Engineer: The target is a winged helix-turn-helix domain-containing protein from Burkholderiaceae, with this sequence: VLLARIDSLLRRAYSLNAETAVREFGPYRFDANLKQAYVGDQPVNLTMKEFELALLLFQNLDRPLSRAHIVDLIWKQAADIPSRTLDTHMSMLRAKLGLRPGSGYRLTPIYGYGYRPERDERQEEVKS

The starting nanobody is: QVQLVESGGGSVQAGGSLRLSCAASGNISSIVTMGWFRQAPGKEREGVAALNVIIETPYYADSVKGRFTVSLDNAKNTVYLQMNSLKPEDTALYYCAAAVPTRRRNPLAVSYYSYWGQGTQVTVSA

The predicted pose of the binder on its target:
């Protein structure tokens, strides 16, 4: 559809830098040229904003991110988006990427502030 | 590194049901997919079902679709294969397998997997 056409054009624009376009975080892989996320080698369909948001979160593991900062980076010049738009996107990302406590990675809300993406331990030896 | 222990095999009449279990232990934090394979005498090992354990997406061979269901118990690190409406053609040694990320795309292919269990026998009599 239209978003897929736009994504295809953006993918071509980034093809010259293919080696730096892929980011990996454990079982998660993000290909910026294709705007395609993979979980355990399987493609996961994300919208453009979901992809950008997911990549931002994984690039900031264990760091709190404020709502204002996330909105500025992902929705940039967009006028006042509803505050629930970010929460809806976080909920969709949890579902689509399997981000839950005990699965290795999670998105922790920080009431009144924003979100902290976190590496979480799976059921293995481990410490802390 | 990773150990897989299957259980639940046995003999049943055609039309019956069995549930196989595969308990995973060891360094399992890197496992992204678990699969079930089977091998009848004189035949090649073939993929039956698989589950991406992160996003919980199942995959099934056409021959078992609608009859078999794969599921996960995260608390026990155990994957199950519920086999209903069993046919004599389902008779085989069933193997559990586990994979780390490989950049391969077919979770029903043998080459997708790095770790294998010992197998459990399923026999379906006419």
């Amino acid at each position: 559809v239209l978003l897929a056409r736009i994504d295809s054009l953006l993918r071509r624009a980034y093809s010259l830098n293919a080696e730096t376009a892929v980011r990996e975080f454990g079982p998660y892989r993000f290909d910026a040229n294709l705007k395609q996320a993979y979980v355990g080698d399987q493609p996961v369909n994300l919208t453009m904003k979901e992809f950008e948001l997911a990549l931002l979160l994984f690039q900031n593991l264990d760091r709190p991110l404020s709502r204002a900062h996330i909105v500025d980076l992902i929705w940039k010049q967009a006028a006042d988006i509803p505050s629930r738009t970010l929460d809806t996107h976080m909920s969709m990302l949890r579902a689509k990427l399997g981000l839950r406590p005990g699965s290795g990675y999670r998105l922790t809300p920080i009431y009144g502030y924003g979100y902290r993406p976190e590496r979480d331990e799976r059921q293995e030896e481990v410490k802390s | 590194q990773v150990q897989l222990v299957e259980s639940g095999g046995g003999s049943v009449q055609a039309g019956g049901s069995l549930r196989l279990s595969c308990a995973a232990s060891g360094n399992i934090s890197s496992i992204v997919t678990m699969g079930w394979f089977r091998q009848a005498p004189g035949k090649e090992r073939e993929g039956v079902a698989a589950l991406n354990v992160i996003i919980e997406t199942p995959y099934y061979a056409d021959s078992v679709k609608g009859r078999f269901t794969v599921s996960l118990d995260n608390a026990k690190n155990t994957v199950y294969l519920q086999m209903n409406s069993l046919k004599p053609e389902d008779t085989a040694l069933y193997y559990c397998a586990a994979a780390v990320p490989t950049r391969r795309r077919n979770p029903l292919a043998v080459s997708y997997y790095s770790y294998w269990g010992q197998g459990t026998q399923v026999t379906v009599s006419a």

Analyst: Every structure and change in binding described here is a computed prediction, not a measurement.

Engineer: Numbering sequentially along each chain, tell me if changing the binder's valine 32 to leucine and arginine 105 to lysine compromises binding.

Analyst: Yes, predicted binding is badly compromised. In the starting design, Val32 of CDR1 rests against target Gly40, while Arg105 of CDR3 makes a backbone hydrogen bond to target Gln42 and touches the adjacent Pro43. The candidate cannot be placed reliably on the target, and neither replacement can be singled out. The starting design remains the reference.

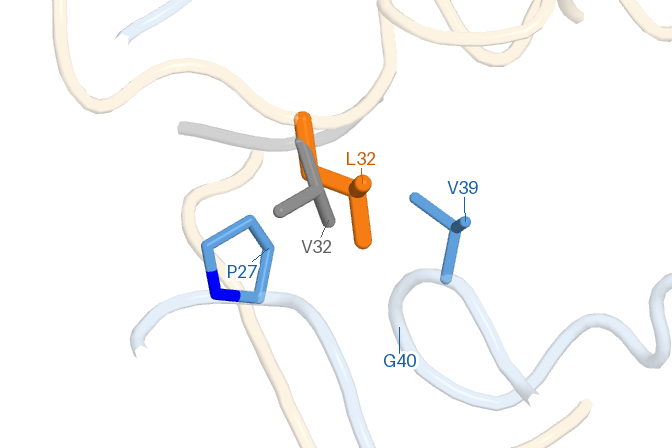
Valine 32 to leucine, with the old side chain in gray, the new one in orange, and target Pro27, Val39 and Gly40 in blue. Each close-up shows one of several predicted models, with close polar atoms joined by dashes; only those that persist from model to model count as bonds in the text.

Engineer: If isoleucine 54 to tyrosine and tyrosine 59 to histidine were adopted in CDR2, would they be worth keeping?

Analyst: No, predicted binding declines steeply. Ile54 lies against target Pro27 and Val39 and forms a backbone hydrogen bond with target Arg100, while Tyr59 hydrogen-bonds to target Gln42. No dependable complex emerges. A tyrosine may crowd the nonpolar patch, or the shorter histidine may miss its partner.

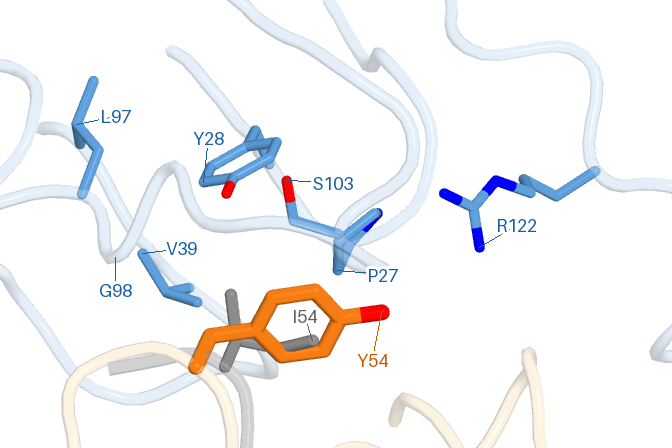
Isoleucine 54 to tyrosine, with target Pro27, Val39 and Leu97.

Engineer: Rate asparagine 27 to histidine with threonine 102 to glutamine as a modification to the binder.

Analyst: Harmful to predicted binding, most likely. Asn27 in CDR1 only grazes target Glu124, and histidine finds no lasting contact. Position 102 in CDR3 keeps its backbone hydrogen bond to target Asp41, and binder Tyr112 even gains a bond to that aspartate. These contacts don't explain the decline.

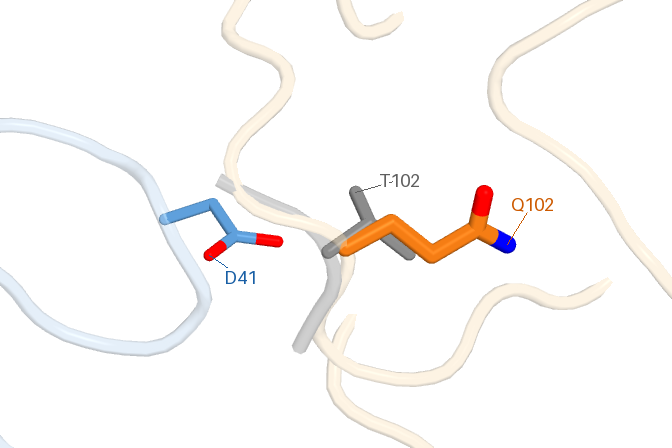
Threonine 102 to glutamine, with target Asp41.

Engineer: Does the candidate with threonine 33 to isoleucine and arginine 105 to lysine bind less well than the reference?

Analyst: Yes, it is predicted to bind less well. Position 33 in CDR1 has only glancing contact either way. Lys105 loses the arginine's contacts with target Gln42 and Pro43 and sits near target Arg29. Repulsion between those positive charges may contribute, though the lysine's effect isn't isolated.

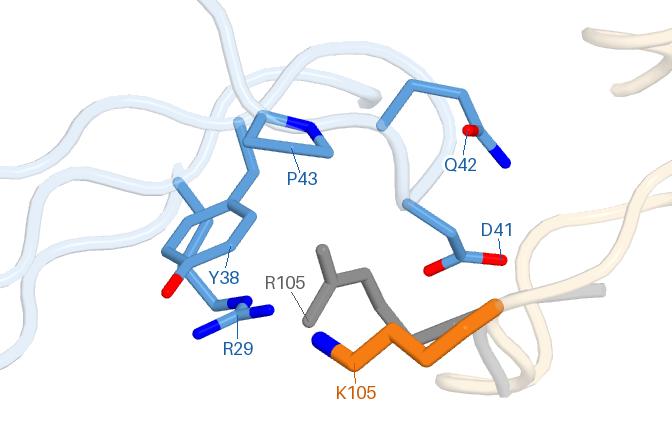
Arginine 105 to lysine, with target Arg29, Gln42 and Pro43.

Engineer: Tell me if arginine 103 to serine and tyrosine 112 to aspartate, both in CDR3, compromise binding.

Analyst: Yes, severely, according to the prediction. Arg103 has a salt bridge to the target's Glu24, contact with its Arg29 and a backbone hydrogen bond to its Asp41. Tyr112 hydrogen-bonds to the backbone of target Gly40. The candidate's placement is uncertain, but both new side chains are much shorter, and an aspartate could be repelled by target Asp41.

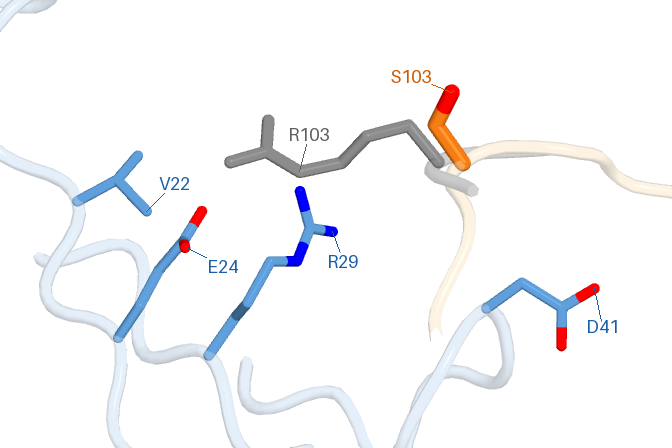
Arginine 103 to serine, with target Glu24, Arg29 and Asp41.

Engineer: Would isoleucine 31 to threonine and isoleucine 55 to leucine be worth keeping in the binder?

Analyst: Yes, predicted binding improves, and this candidate becomes the reference. Position 31 in CDR1 keeps its backbone hydrogen bond to target Arg122. Leu55 in CDR2 still nestles against target Val39 and Leu97 and now reaches Gln42 too, so its different branching may fit better, although the credit belongs to the pair. Elsewhere, binder Thr57 engages target Gln42 as binder Tyr59 and Arg105 give up contacts with it, and target Gly40 trades its bond with binder Tyr112 for contact with binder Pro101.

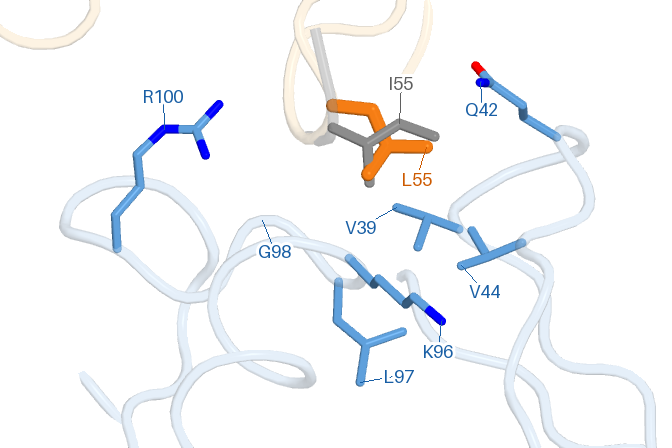
Isoleucine 55 to leucine, with target Val39, Gln42 and Leu97.

Engineer: Rate arginine 104 to threonine, in CDR3.

Analyst: Most likely harmful, as modelled binding weakens. Arg104 just brushes target Asp41, whereas Thr104 makes a backbone hydrogen bond to it. However, binder Thr102 loses its bonds to that aspartate, and binder Pro101 leaves target Gly40. The new bond seems to come at its neighbours' expense.

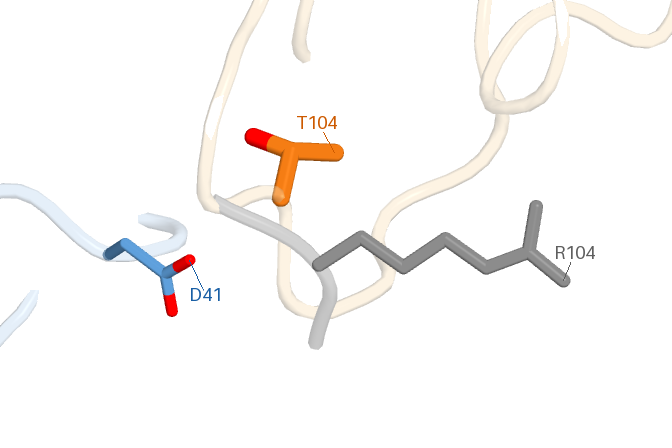
Arginine 104 to threonine beside target Asp41, with the old binder overlaid on the new pose.

Engineer: With isoleucine 54 to aspartate and tyrosine 59 to serine, does the nanobody bind less well than the reference?

Analyst: Yes, far less well in the prediction, which finds no convincing arrangement. Ile54 sits among target Pro27, Val39, Gly98 and Ser103, where burying a charge would probably be costly. Serine may also be too short to reproduce the hydrogen bond from Tyr59 to target Gln42.

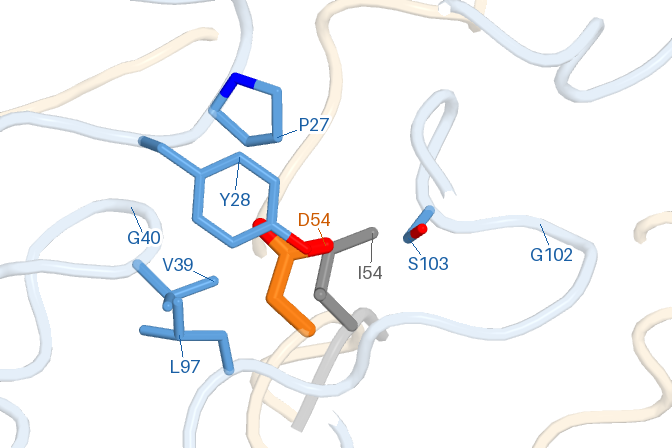
Isoleucine 54 to aspartate, with the candidate overlaid on the reference pose near target Pro27, Val39 and Leu97.

Engineer: Tell me if the binder's glycine 26 to phenylalanine and isoleucine 54 to proline compromise binding.

Analyst: Yes, computed binding falls sharply, and the new contacts can't be trusted. Gly26 in CDR1 has no stable target contact, though its flexibility may matter to the loop. Proline restricts the backbone and lacks an amide hydrogen, so it could disturb both the packing of position 54 and its backbone bond to target Arg100.

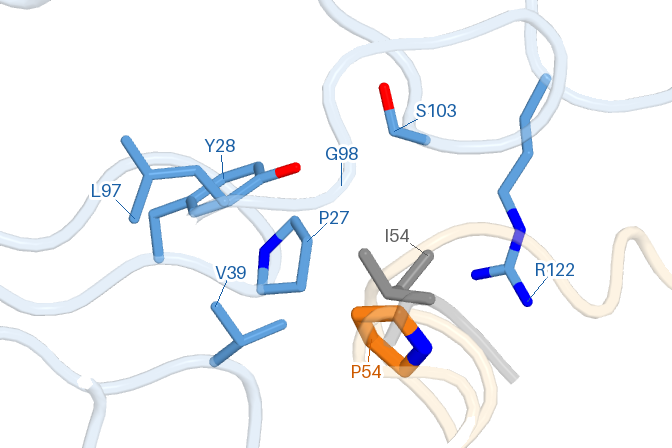
Isoleucine 54 to proline, with the candidate overlaid on the reference pose near target Pro27, Val39 and Gly98.

Engineer: If valine 53 to tryptophan and tyrosine 59 to serine were adopted in CDR2, would they be worth keeping?

Analyst: No, predicted binding declines greatly. Val53 hardly meets target Arg122, and Trp53 gains a backbone hydrogen bond to target Arg100. Ser59, however, loses the tyrosine's bond to target Gln42 and has no steady partner. That loss, the tryptophan's bulk, or both could be responsible.

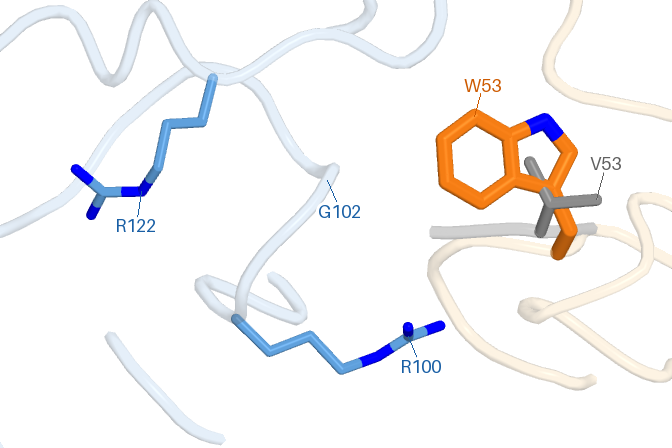
Valine 53 to tryptophan, with target Arg100, Gly102 and Arg122.

Engineer: Rate threonine 102 to asparagine together with arginine 105 to leucine, in CDR3.

Analyst: Beneficial to predicted binding, most likely, and both join the reference. Asn102 keeps the backbone hydrogen bond to target Asp41 but drops the threonine's additional bond. Arg105 has no persistent contact by this stage, whereas Leu105 recovers the backbone bond to target Gln42. Binder Tyr59 again leans on that glutamine, while binder Leu55 and Thr57 withdraw from it, and binder Tyr112 regains target Gly40. Removing an unpaired charge may help the loop settle, but the two effects can't be separated.

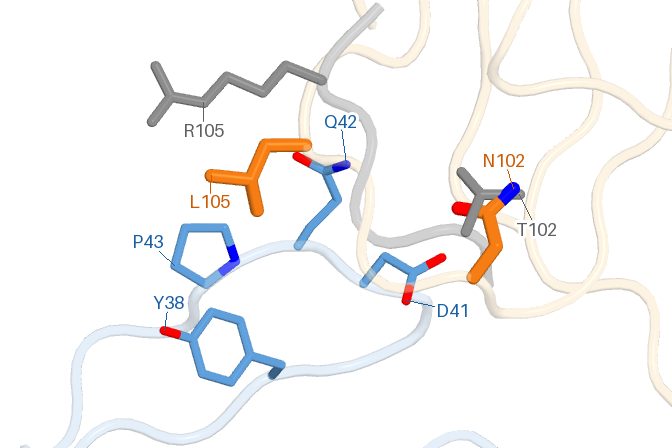
Threonine 102 to asparagine and arginine 105 to leucine, with target Asp41, Gln42 and Pro43.

Engineer: Does the candidate with glutamate 56 to tryptophan and tyrosine 112 to glutamine bind less well than the reference?

Analyst: Yes, it is expected to bind much less well. Glu56 in CDR2 forms a salt bridge with target Arg100, and Tyr112 in CDR3 hydrogen-bonds to target Gly40 and Asp41. The candidate has no well-defined binding position. Tryptophan cannot supply the negative charge, and glutamine lacks the ring's reach, so either may contribute.

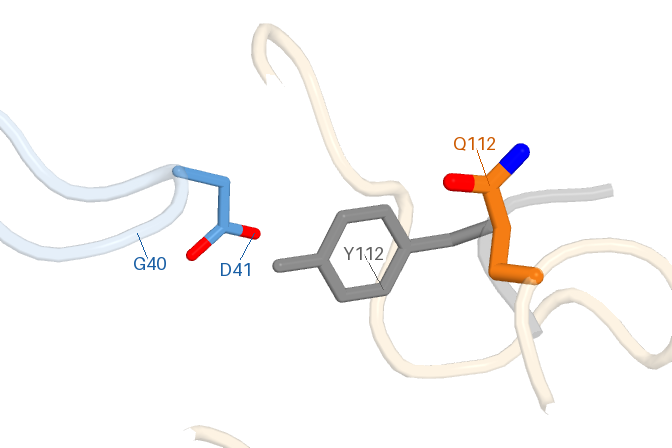
Tyrosine 112 to glutamine, with target Gly40 and Asp41.

Engineer: Tell me if arginine 103 to serine and arginine 104 to methionine in CDR3 compromise binding.

Analyst: Yes, modelled binding suffers heavily. Ser103 keeps the backbone bond to target Asp41 but loses target Glu24 and Arg29, while position 104 stays marginal. The whole binder shifts, with its Tyr112 letting go of target Gly40. Both candidates containing Ser103 fare badly, suggesting that length matters there, though each carries a second replacement.

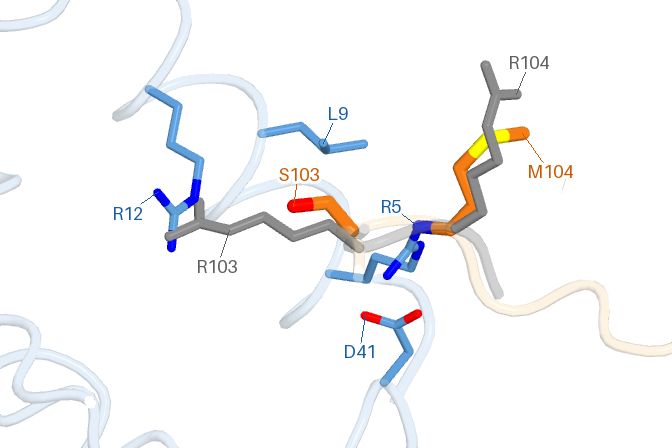
Arginine 103 to serine and arginine 104 to methionine, with the old binder overlaid on the new pose and target Arg5, Leu9, Arg12 and Asp41 drawn.

Engineer: Would leucine 55 to phenylalanine be worth keeping in CDR2?

Analyst: No, predicted binding drops a long way, leaving no credible complex. Leu55 fits against target Val39, Val44 and Leu97. Phenylalanine is also hydrophobic, so this lone replacement suggests a limit on size or shape, with too little room for a rigid ring.

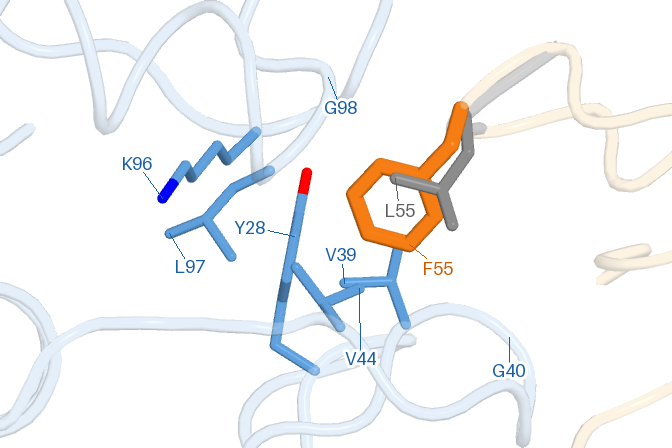
Leucine 55 to phenylalanine, with the candidate overlaid on the reference pose near target Val39, Val44 and Leu97.

Engineer: Rate the binder's valine 32 to leucine with leucine 55 to isoleucine.

Analyst: Very harmful to predicted binding, most likely. Leu32 keeps the valine's contact with target Pro27 but loses target Gly40. Ile55 retains target Val39 and Leu97 and exchanges Val44 for Gln42. Such modest changes don't fully explain so large a fall. Both candidates with Leu32 do poorly, but this one also undoes part of an earlier improvement.

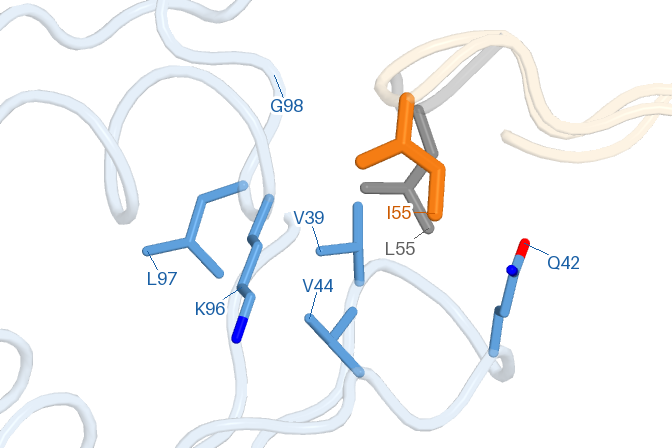
Leucine 55 to isoleucine, with target Val39, Gln42, Val44 and Leu97.

Engineer: Does the arginine 103 to lysine candidate bind less well than the reference?

Analyst: No, it is predicted to bind better, and the replacement is kept. Lys103 in CDR3 still lies along target Arg29 and holds the backbone bond to target Asp41. The salt bridge to target Glu24 disappears, but so does the close approach to the positive charge of Arg29. Lysine may ease repulsion while preserving packing that serine cannot. Binder Asn52, Ile54 and Leu55 also gain contacts, while binder Tyr59 and Tyr112 lose some.

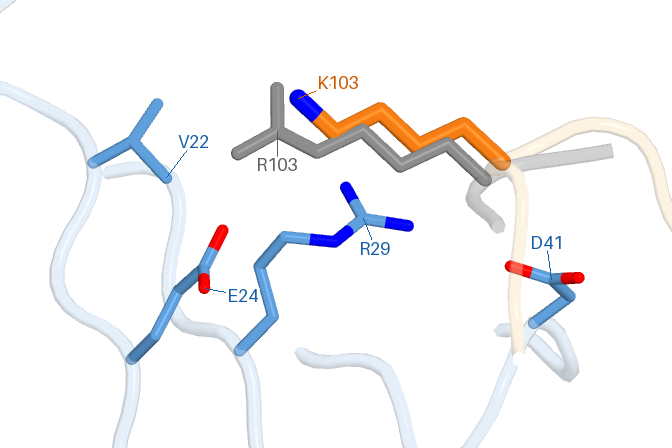
Arginine 103 to lysine, with target Glu24, Arg29 and Asp41.

Engineer: Which design is best overall?

Analyst: The one carrying Thr31, Leu55, Asn102, Lys103 and Leu105. It has a confidently modelled interface and is predicted to bind far better than the start. Its sequence is: QVQLVESGGGSVQAGGSLRLSCAASGNISSTVTMGWFRQAPGKEREGVAALNVILETPYYADSVKGRFTVSLDNAKNTVYLQMNSLKPEDTALYYCAAAVPNKRLNPLAVSYYSYWGQGTQVTVSA

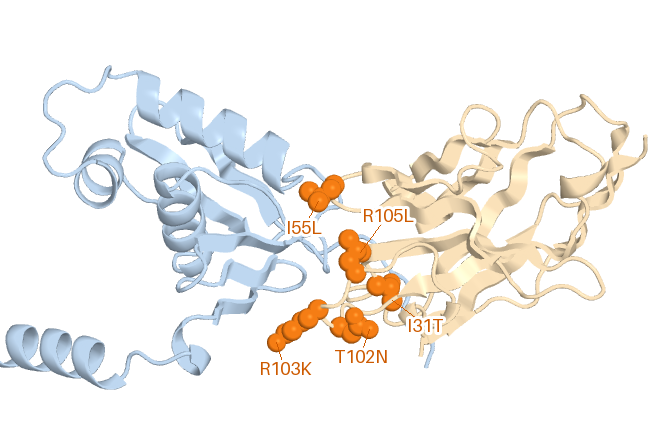
The final complex, with the target in pale blue, the binder in pale orange and side chains that differ from the start as orange spheres.

Engineer: What does this target want from a binder?

Analyst: The predictions favor medium-sized aliphatic side chains in CDR2, with Ile54 and Leu55 covering the target's Pro27, Val39 and Leu97. Beside them, an acidic Glu56 pairs with target Arg100, and binder Asn52, Thr57 and Tyr59 offer hydrogen bonds to target Gln42.

The target loop from Gly40 to Gln42 is also held by the binder's compact Val32 and Pro101, its Tyr112, an uncharged Leu105, and backbone bonds at positions 102 and 103. A long side chain is favored at 103, lysine above arginine. CDR1 adds backbone bonds from Ile28 and Thr31 to target Arg122.

The predictions most directly disfavor phenylalanine at binder position 55 and threonine at 104. Less certainly, because the replacements come in pairs, they argue against aspartate, proline or tyrosine at 54, extra bulk at 32 or 53, lysine at 105, serine at 103, and giving up Glu56, Tyr59 or Tyr112. They favor preserving the fit of the whole loop over gaining any single hydrogen bond or keeping every salt bridge.